# An antibody Fv at the surface of ThiS

Target, the bacterial thiamine biosynthesis protein ThiS: METVSVNGNIIEWTEGMTVRDVLNVMKYTFKLLIVDVNGEHVKRDQYDTYKVPKNSEVNVIHLMSGG

Starting Fv: VH: EVQLVQSGAEVKKPGASVKVSCKASGFNVDNFLAHWVRQRPGQGLEWIGWILLEDGMTMFDPKFQGKARITVDASISTAYLELSRLRSDDTAVYYCSRGFLHYWGQGTLVTVSS VL: AVVMTQTPLSLPVTLGQPASISCKSSQSVYDAFGNINLNWFQQRPGQSPKRLIYLVSNRASGVPDRFSGSGSGTDFTLKISRVEAEDLGVYYCWQVLGGLFTFGQGTKLEIK

The two are predicted to dock like this:
């Protein structure tokens, strides 16, 4: 079974998996996110089309949380 | 190959401004989060801020609000840091970085002296 | 704003001995997702910083297993099980919360 890491959480990878799919699996519903895949920023309009490689490190931050 | 290459060293007088550049190669030119970080002599790292190419959104450490300006020229994959009203304690190496601080430039020495 | 405080600021060690560096945050650093984005850099003399540990305890690619990170809440630790000469440099903890990145002051590891 192949995986991706999302903020350190391991999820199953499937062929063709997009950033949108990752966000859905993680239930990340916030509007203002920054998404990074292996050091590359993924724009909000690319979430539905950017295909996440297997074994990727995906980082997601929320801009509106008490930070 | 992923590389961040910064402009050369600068010498400035107090009160002047400086603009440092950071050109990326090996990245998607339409997709980057660019940071600036400084390191004063003998001191630690200080995060300045970032810019998203996507919409030009910036965020800064409060210490640099109104002091630093970050811009981008997407056509040449280059981010810029501009610092105004320079003082001697702005003497530092200024680094650019991409991602969540995954990739780093070589640093640019800015010296501010009379 | 979150303040990251490292101790000690200077750590002289003997080669082959363990080293431990503390990093404390001024407030809880759990994000809106319930995760802690707490990380460590290594900066060797004359070089740019490098990723060492990400998300508290994950070693970056190419980092030897003698490095480990741990912690929760506000208290975090970087450990080196056996210090080697190549470990000379400065170690920084850092975190991101709400899009704001903050660094500890750094700990200079000095080979005795």
């Amino acid at each position: 079974m192949e995986t991706v890491s999302v903020n350190g959480n391991i999820i199953e990878w499937t062929e063709g998996m997009t950033v949108r799919d990752v966000l859905n699996v993680m239930k990340y519903t916030f509007k203002l996110l920054i998404v990074d895949v292996n050091g590359e920023h993924v724009k909000r309009d690319q979430y539905d089309t950017y295909k996440v490689p297997k074994n990727s490190e995906v980082n997601v931050i929320h801009l509106m949380s008490g930070g | 190959e992923v590389q961040l290459v910064q402009s050369g060293a600068e010498v400035k007088k107090p009160g002047a401004s400086v603009k440092v550049s950071c050109k990326a190669s090996g990245f998607n030119v339409d997709n980057f989060l660019a940071h600036w970080v400084r390191q004063r002599p003998g001191q630690g790292l200080e995060w300045i801020g970032w810019i998203l190419l996507e919409d030009g959104m910036t965020m800064f450490d409060p210490k640099f609000q109104g002091k630093a300006r970050i811009t981008v020229d997407a056509s040449i994959s280059t981010a810029y840091l501009e610092l105004s009203r320079l003082r001697s304690d702005d003497t530092a190496v200024y680094y650019c970085s991409r991602g969540f601080l995954h990739y780093w430039g070589q640093g640019t020495l800015v010296t501010v002296s009379s | 704003a979150v303040v990251m405080t490292q101790t000690p600021l200077s750590l002289p060690v003997t080669l082959g001995q363990p080293a431990s560096i503390s990093c404390k945050s001024s407030q809880s650093v759990y994000d809106a997702f319930g995760n802690i984005n707490l990380n460590w850099f290594q900066q060797r003399p004359g070089q740019s910083p490098k990723r060492l540990i990400y998300l508290v305890s994950n070693r970056a690619s190419g980092v030897p297993d003698r490095f480990s990170g741990s912690g929760s809440g506000t208290d975090f630790t970087l450990k080196i099980s056996r210090v080697e000469a190549e470990d000379l440099g400065v170690y920084y903890c850092w975190q991101v919360l709400g899009g704001l990145f903050t660094f500890g002051q750094g700990t200079k590891l000095e080979i005795k």

Binder residues carry the prefix H: (heavy chain) or L: (light chain), and unprefixed residues belong to the target. Numbering is sequential along each chain. All structures are computed, and every binding outcome is a prediction drawn from them rather than a measurement.

In the starting complex, CDR-H3 lies against target strand residues I34, D36, N59 and I61. CDR-H1 and CDR-H2 reach the stretch from H41 to Q46, while CDR-L1 meets Y28, F30 and H62. Each candidate is compared with the parent sequence, the best design so far.

## CDR-H1, CDR-L1 and the target strands

Following H:V29→N and L:F33→L, the Fv is predicted to bind more strongly. H:V29 has no stable contact, whereas the asparagine hydrogen bonds through its backbone to E40, which H:F27 and H:N28 now also engage. The leucine keeps the phenylalanine's partners, so the gain plausibly comes from CDR-H1. Both changes are carried forward.

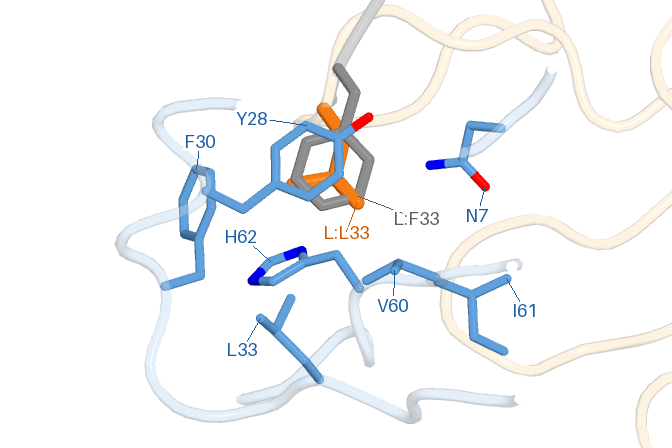
L:F33→L is shown near Y28, F30 and H62, with the old side chain gray, the new one orange and target residues blue. Dashes in these pictures mark polar contacts in a single prediction; the text counts only contacts that most of the models share.

The combination of H:F32→Y and L:L33→S is expected to lower affinity. Either ring at H:32 only grazes H41. The serine hydrogen bonds to H62 but gives up F30, L33, V60 and I61, suggesting that it is too small for this largely hydrophobic patch.

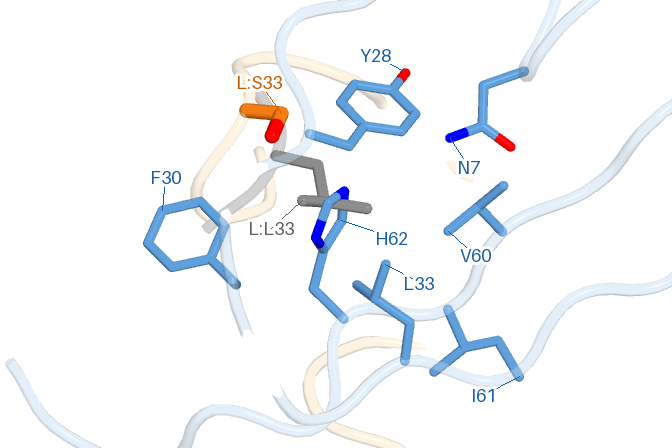
L:L33→S is shown with Y28, F30, V60 and H62.

If H:N31→S and H:F100→I were made, predicted binding would improve. The serine preserves the hydrogen bond to H41, and nearby H:N29 gains one to Q46. The isoleucine stays against D36, N59 and I61 while releasing I34 and V60. Smaller side chains may fit more comfortably, although the contacts do not clearly explain the gain. Both changes enter the parent sequence.

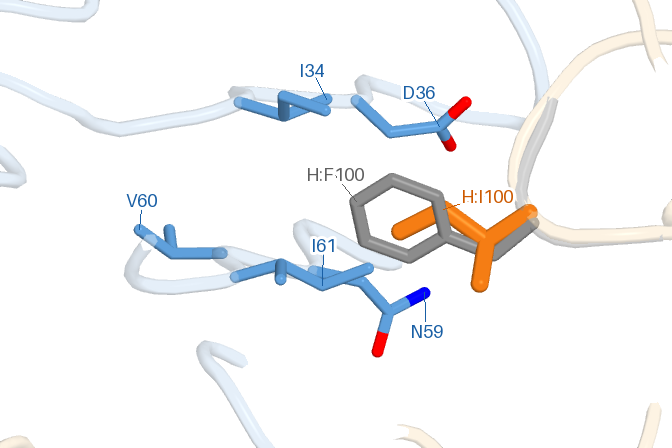
H:F100→I is shown with I34, D36, N59, V60 and I61.

## The rim of the interface

The computed effect of H:D30→S and L:G98→V is about neutral. The serine loses a marginal contact with K43, and the valine rests against M64, which the glycine only brushes. These small peripheral differences may matter little or cancel. The parent sequence stands.

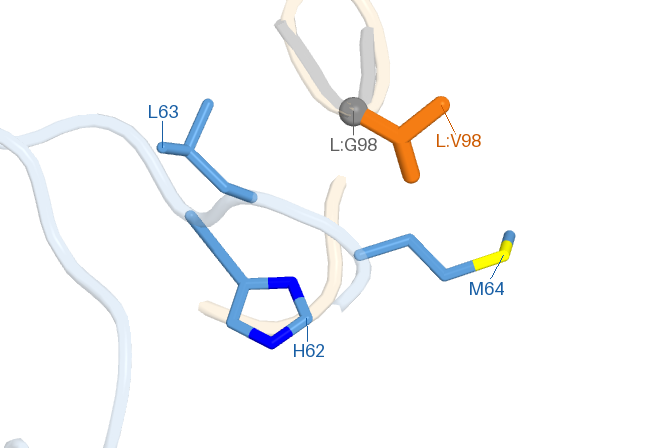
L:G98→V is shown beside H62, L63 and M64.

Following H:L52→V and L:N35→S, the Fv is predicted to bind about as strongly as before. The valine still touches H41, and the serine adds a hydrogen bond to its existing partner N7. Lost packing elsewhere, against L63 and N59, may offset that bond. Neither change is retained.

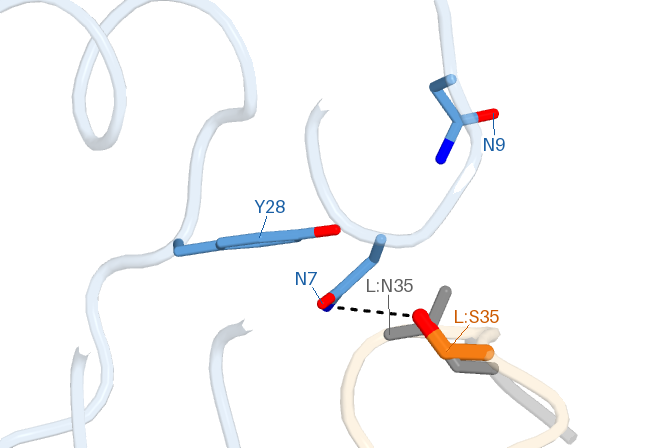
L:N35→S is shown with N7, N9 and Y28.

Pairing H:F32→V with L:N58→T is expected to leave affinity essentially intact. The valine skims H41 as the ring does, and the threonine loses only a faint contact with G8. Neither original side chain appears to contribute much, and the parent sequence is unchanged.

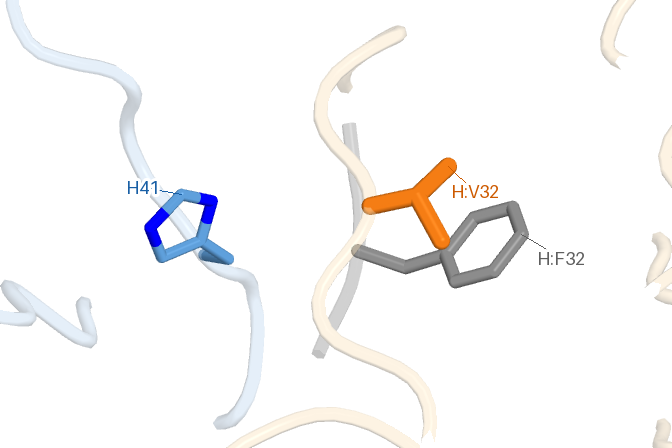
H:F32→V is shown next to H41.

## The CDR3 loops and their surroundings

If H:N28→K and H:G99→Y were made, modelled binding would be severely compromised. The lysine loses the asparagine's hydrogen bonds to E40. The tyrosine presses against D36 and H41, where glycine hardly meets the target, and the Fv shifts, with H:F27 and H:N29 also losing E40 contacts. Crowding at H:99, disruption around E40, or both could be responsible.

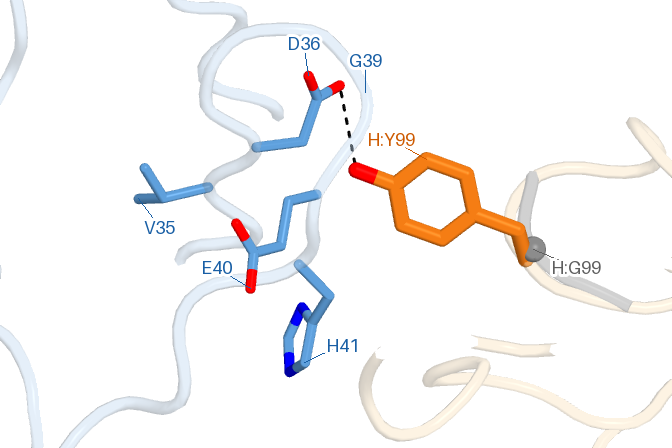
H:G99→Y is shown near D36, E40 and H41, with the old binder superposed on the new pose.

The predicted effect of H:I100→Y and L:V96→Y is detrimental. H:Y100 adds packing against I34 and V60 and hydrogen bonds to the backbones of I34 and I61, while L:Y96 keeps the valine's contact with I61. The added contacts do not account for the decline. Two large rings may crowd I61, and H:N28 also loses a hydrogen bond to E40.

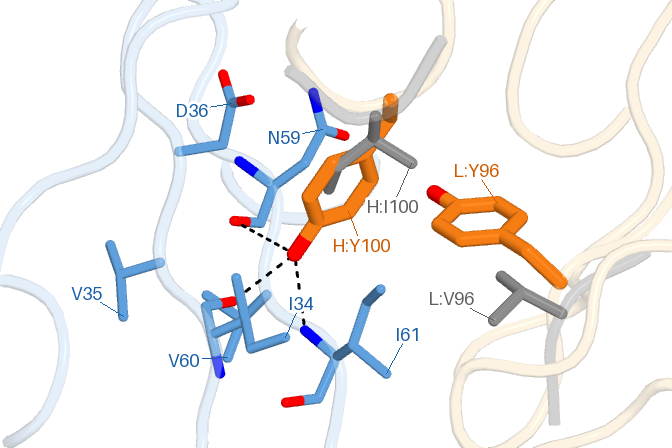
H:I100→Y and L:V96→Y are shown with I34, D36, N59 and I61.

Following H:G99→P and L:G99→H, the Fv is predicted to bind far more weakly. In the parent sequence, H:G99 lies just beside D36 and G39, and L:G99 beside I61, H62 and L63. The candidate cannot be placed reliably, so its contacts are unknown. One or both loops may need glycine's small size or backbone freedom.

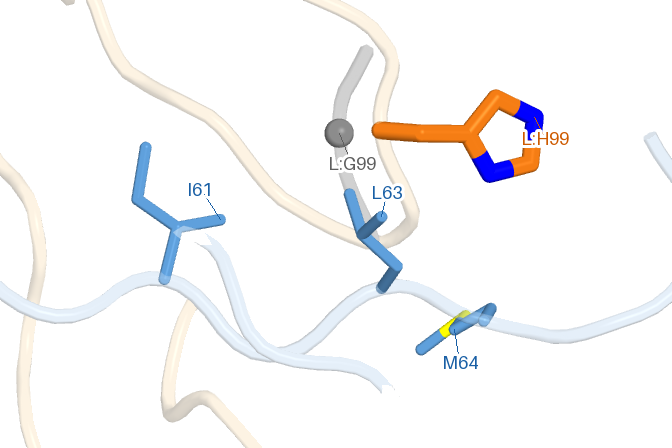
L:G99→H is shown near I61, L63 and M64, with the variant superposed on the earlier pose.

Introducing H:F32→R and L:G99→K is expected to lower affinity sharply. Both original residues make only glancing contacts, and again no dependable complex emerges. Long, charged side chains may be hard to accommodate here. This candidate and the previous one both replace L:G99, which casts suspicion on that position without isolating it.

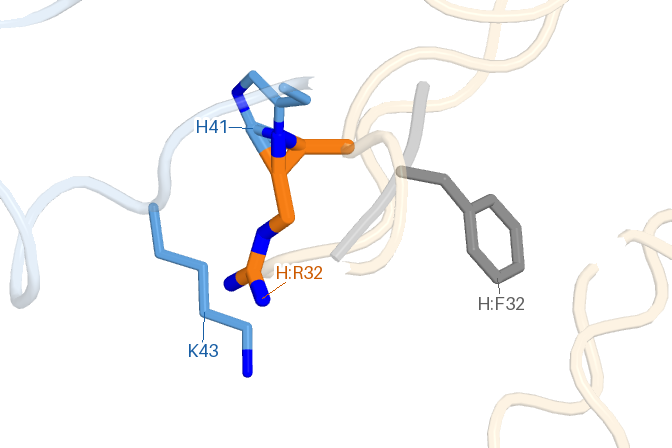
H:F32→R is shown with H41 and K43.

If H:G99→S and L:G98→P were made, predicted binding would suffer. Where the glycines scarcely touch the target, the serine hydrogen bonds to D36 and the proline meets S65. However, H:W50 leaves I34 and H:M57 leaves L63, perhaps because less flexible loops alter the fit. No change from this group of candidates is retained.

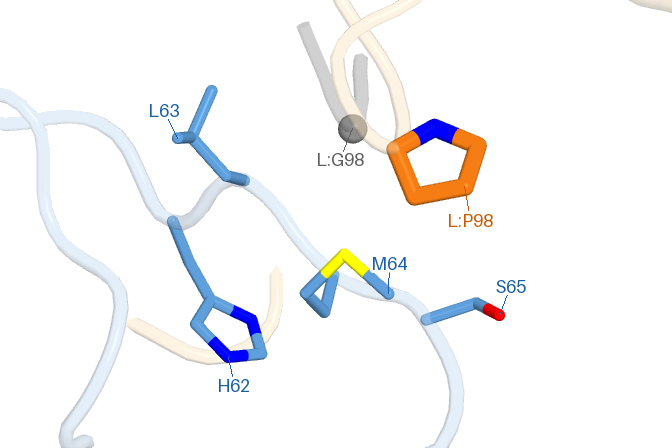
L:G98→P is shown with H62, L63, M64 and S65.

## The target loops around F30 and H41

The computed effect of H:N28→T and L:L33→Y is favorable. The threonine preserves the hydrogen bonds to E40. The tyrosine gives up L33, V60 and H62, but still lies against Y28 and F30 and now hydrogen bonds to the backbones of T29 and F30. Elsewhere, H:D30 gains a salt bridge to K43 and a hydrogen bond to Q46. Either set of new polar contacts could explain the improvement, and both changes join the parent sequence.

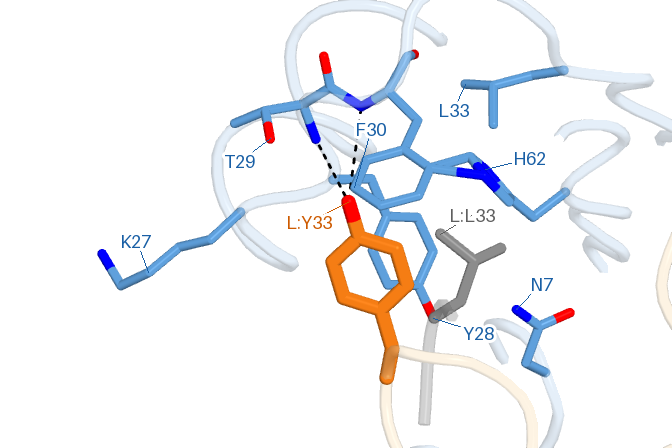
L:L33→Y is shown with Y28, T29, F30 and H62.

Following H:D55→N and L:Y33→H, predicted binding stays about the same. The asparagine forfeits a salt bridge to R44, which therefore appears dispensable in this setting. The histidine keeps Y28 and exchanges the T29 and F30 contacts for packing and a hydrogen bond with H62. The earlier serine has these same partners, so ring size may matter beyond the contacts themselves. Neither change is adopted.

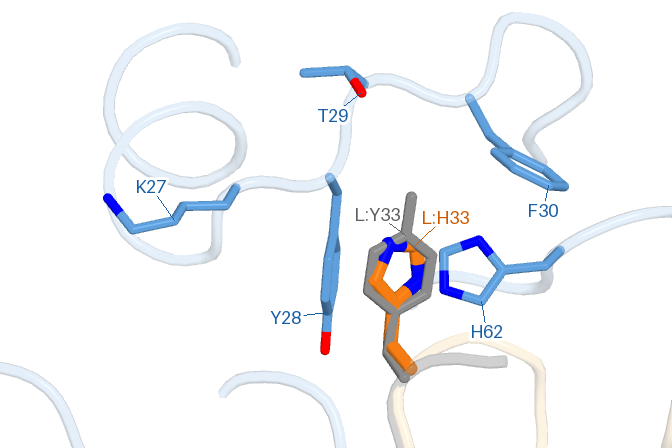
L:Y33→H is shown with Y28, T29, F30 and H62.

The pair H:S31→N and L:Y33→F is expected to reduce affinity. Both restore starting residues. The asparagine keeps the hydrogen bond to H41 but no longer packs against it. The phenylalanine regains L33, V60 and H62 but, lacking a hydroxyl, loses the bonds to the T29 and F30 backbones. That loss may contribute, as may H:N29 parting from Y50. The parent sequence stands.

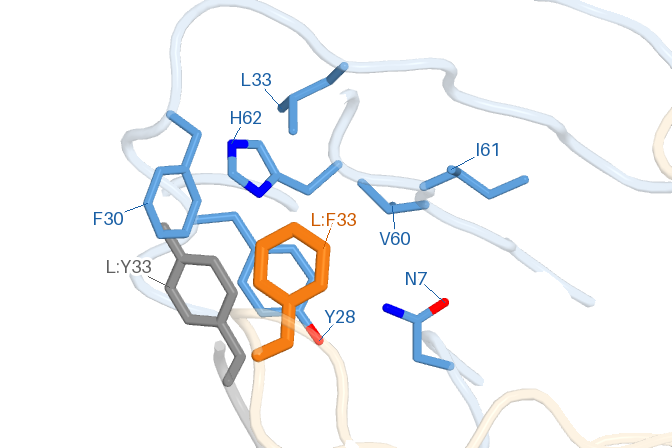
L:Y33→F is shown with Y28, F30, V60 and H62.

If H:S31→G and H:W50→S were made, modelled binding would be largely untouched. The glycine loses the serine's hydrogen bond to H41, and removing the tryptophan ends its packing against I34 and L63. New H41 contacts from H:L33 and the backbone of H:F32 may compensate, though they do not fully explain tolerance of so large a loss of side chain. These changes are not carried forward.

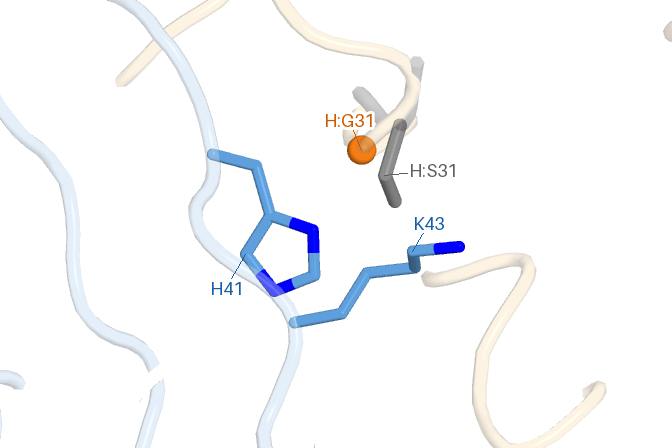
H:S31→G is shown beside H41 and K43.

## The interface as a whole

The best design carries H:N28→T, H:V29→N, H:N31→S, H:F100→I and L:F33→Y. It is predicted to bind far better than the starting Fv, and its interface is modelled with confidence.

Final Fv: VH: EVQLVQSGAEVKKPGASVKVSCKASGFTNDSFLAHWVRQRPGQGLEWIGWILLEDGMTMFDPKFQGKARITVDASISTAYLELSRLRSDDTAVYYCSRGILHYWGQGTLVTVSS VL: AVVMTQTPLSLPVTLGQPASISCKSSQSVYDAYGNINLNWFQQRPGQSPKRLIYLVSNRASGVPDRFSGSGSGTDFTLKISRVEAEDLGVYYCWQVLGGLFTFGQGTKLEIK

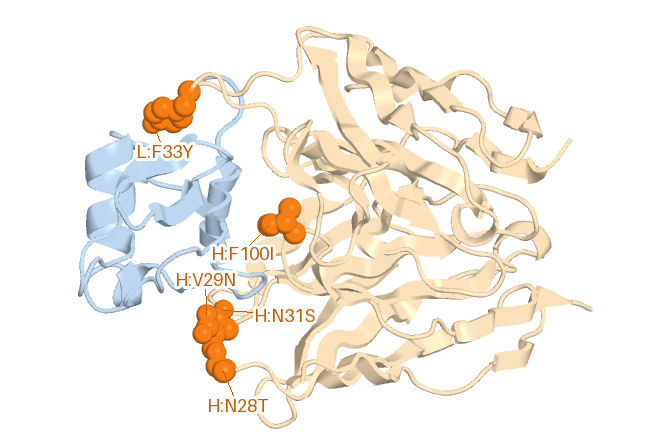
The final complex is shown with the target pale blue, the binder pale orange and side chains that differ from the start as orange spheres.

Because every candidate pairs two changes, preferences at single positions remain inferences. The predictions favor compact polar residues in CDR-H1, with H:T28, H:N29 and H:S31 hydrogen bonding to E40, H41 and Y50. At H:100 they favor a medium-sized hydrophobic side chain over an aromatic one against D36, N59 and I61, with valine alongside at L:96. At L:33 they favor a ring that both packs against Y28 and forms hydrogen bonds, either tyrosine or possibly histidine. Acidic H:D30, H:E54 and H:D55 complement K43 and R44, although the charge at H:55 appears optional.

The predictions argue against replacing either H:G99 or L:G99, placing lysine at H:28, shrinking L:33 to serine, or setting two tyrosines against I61. On this target, they appear to reward side chains that fit the available space more than those that simply add contacts.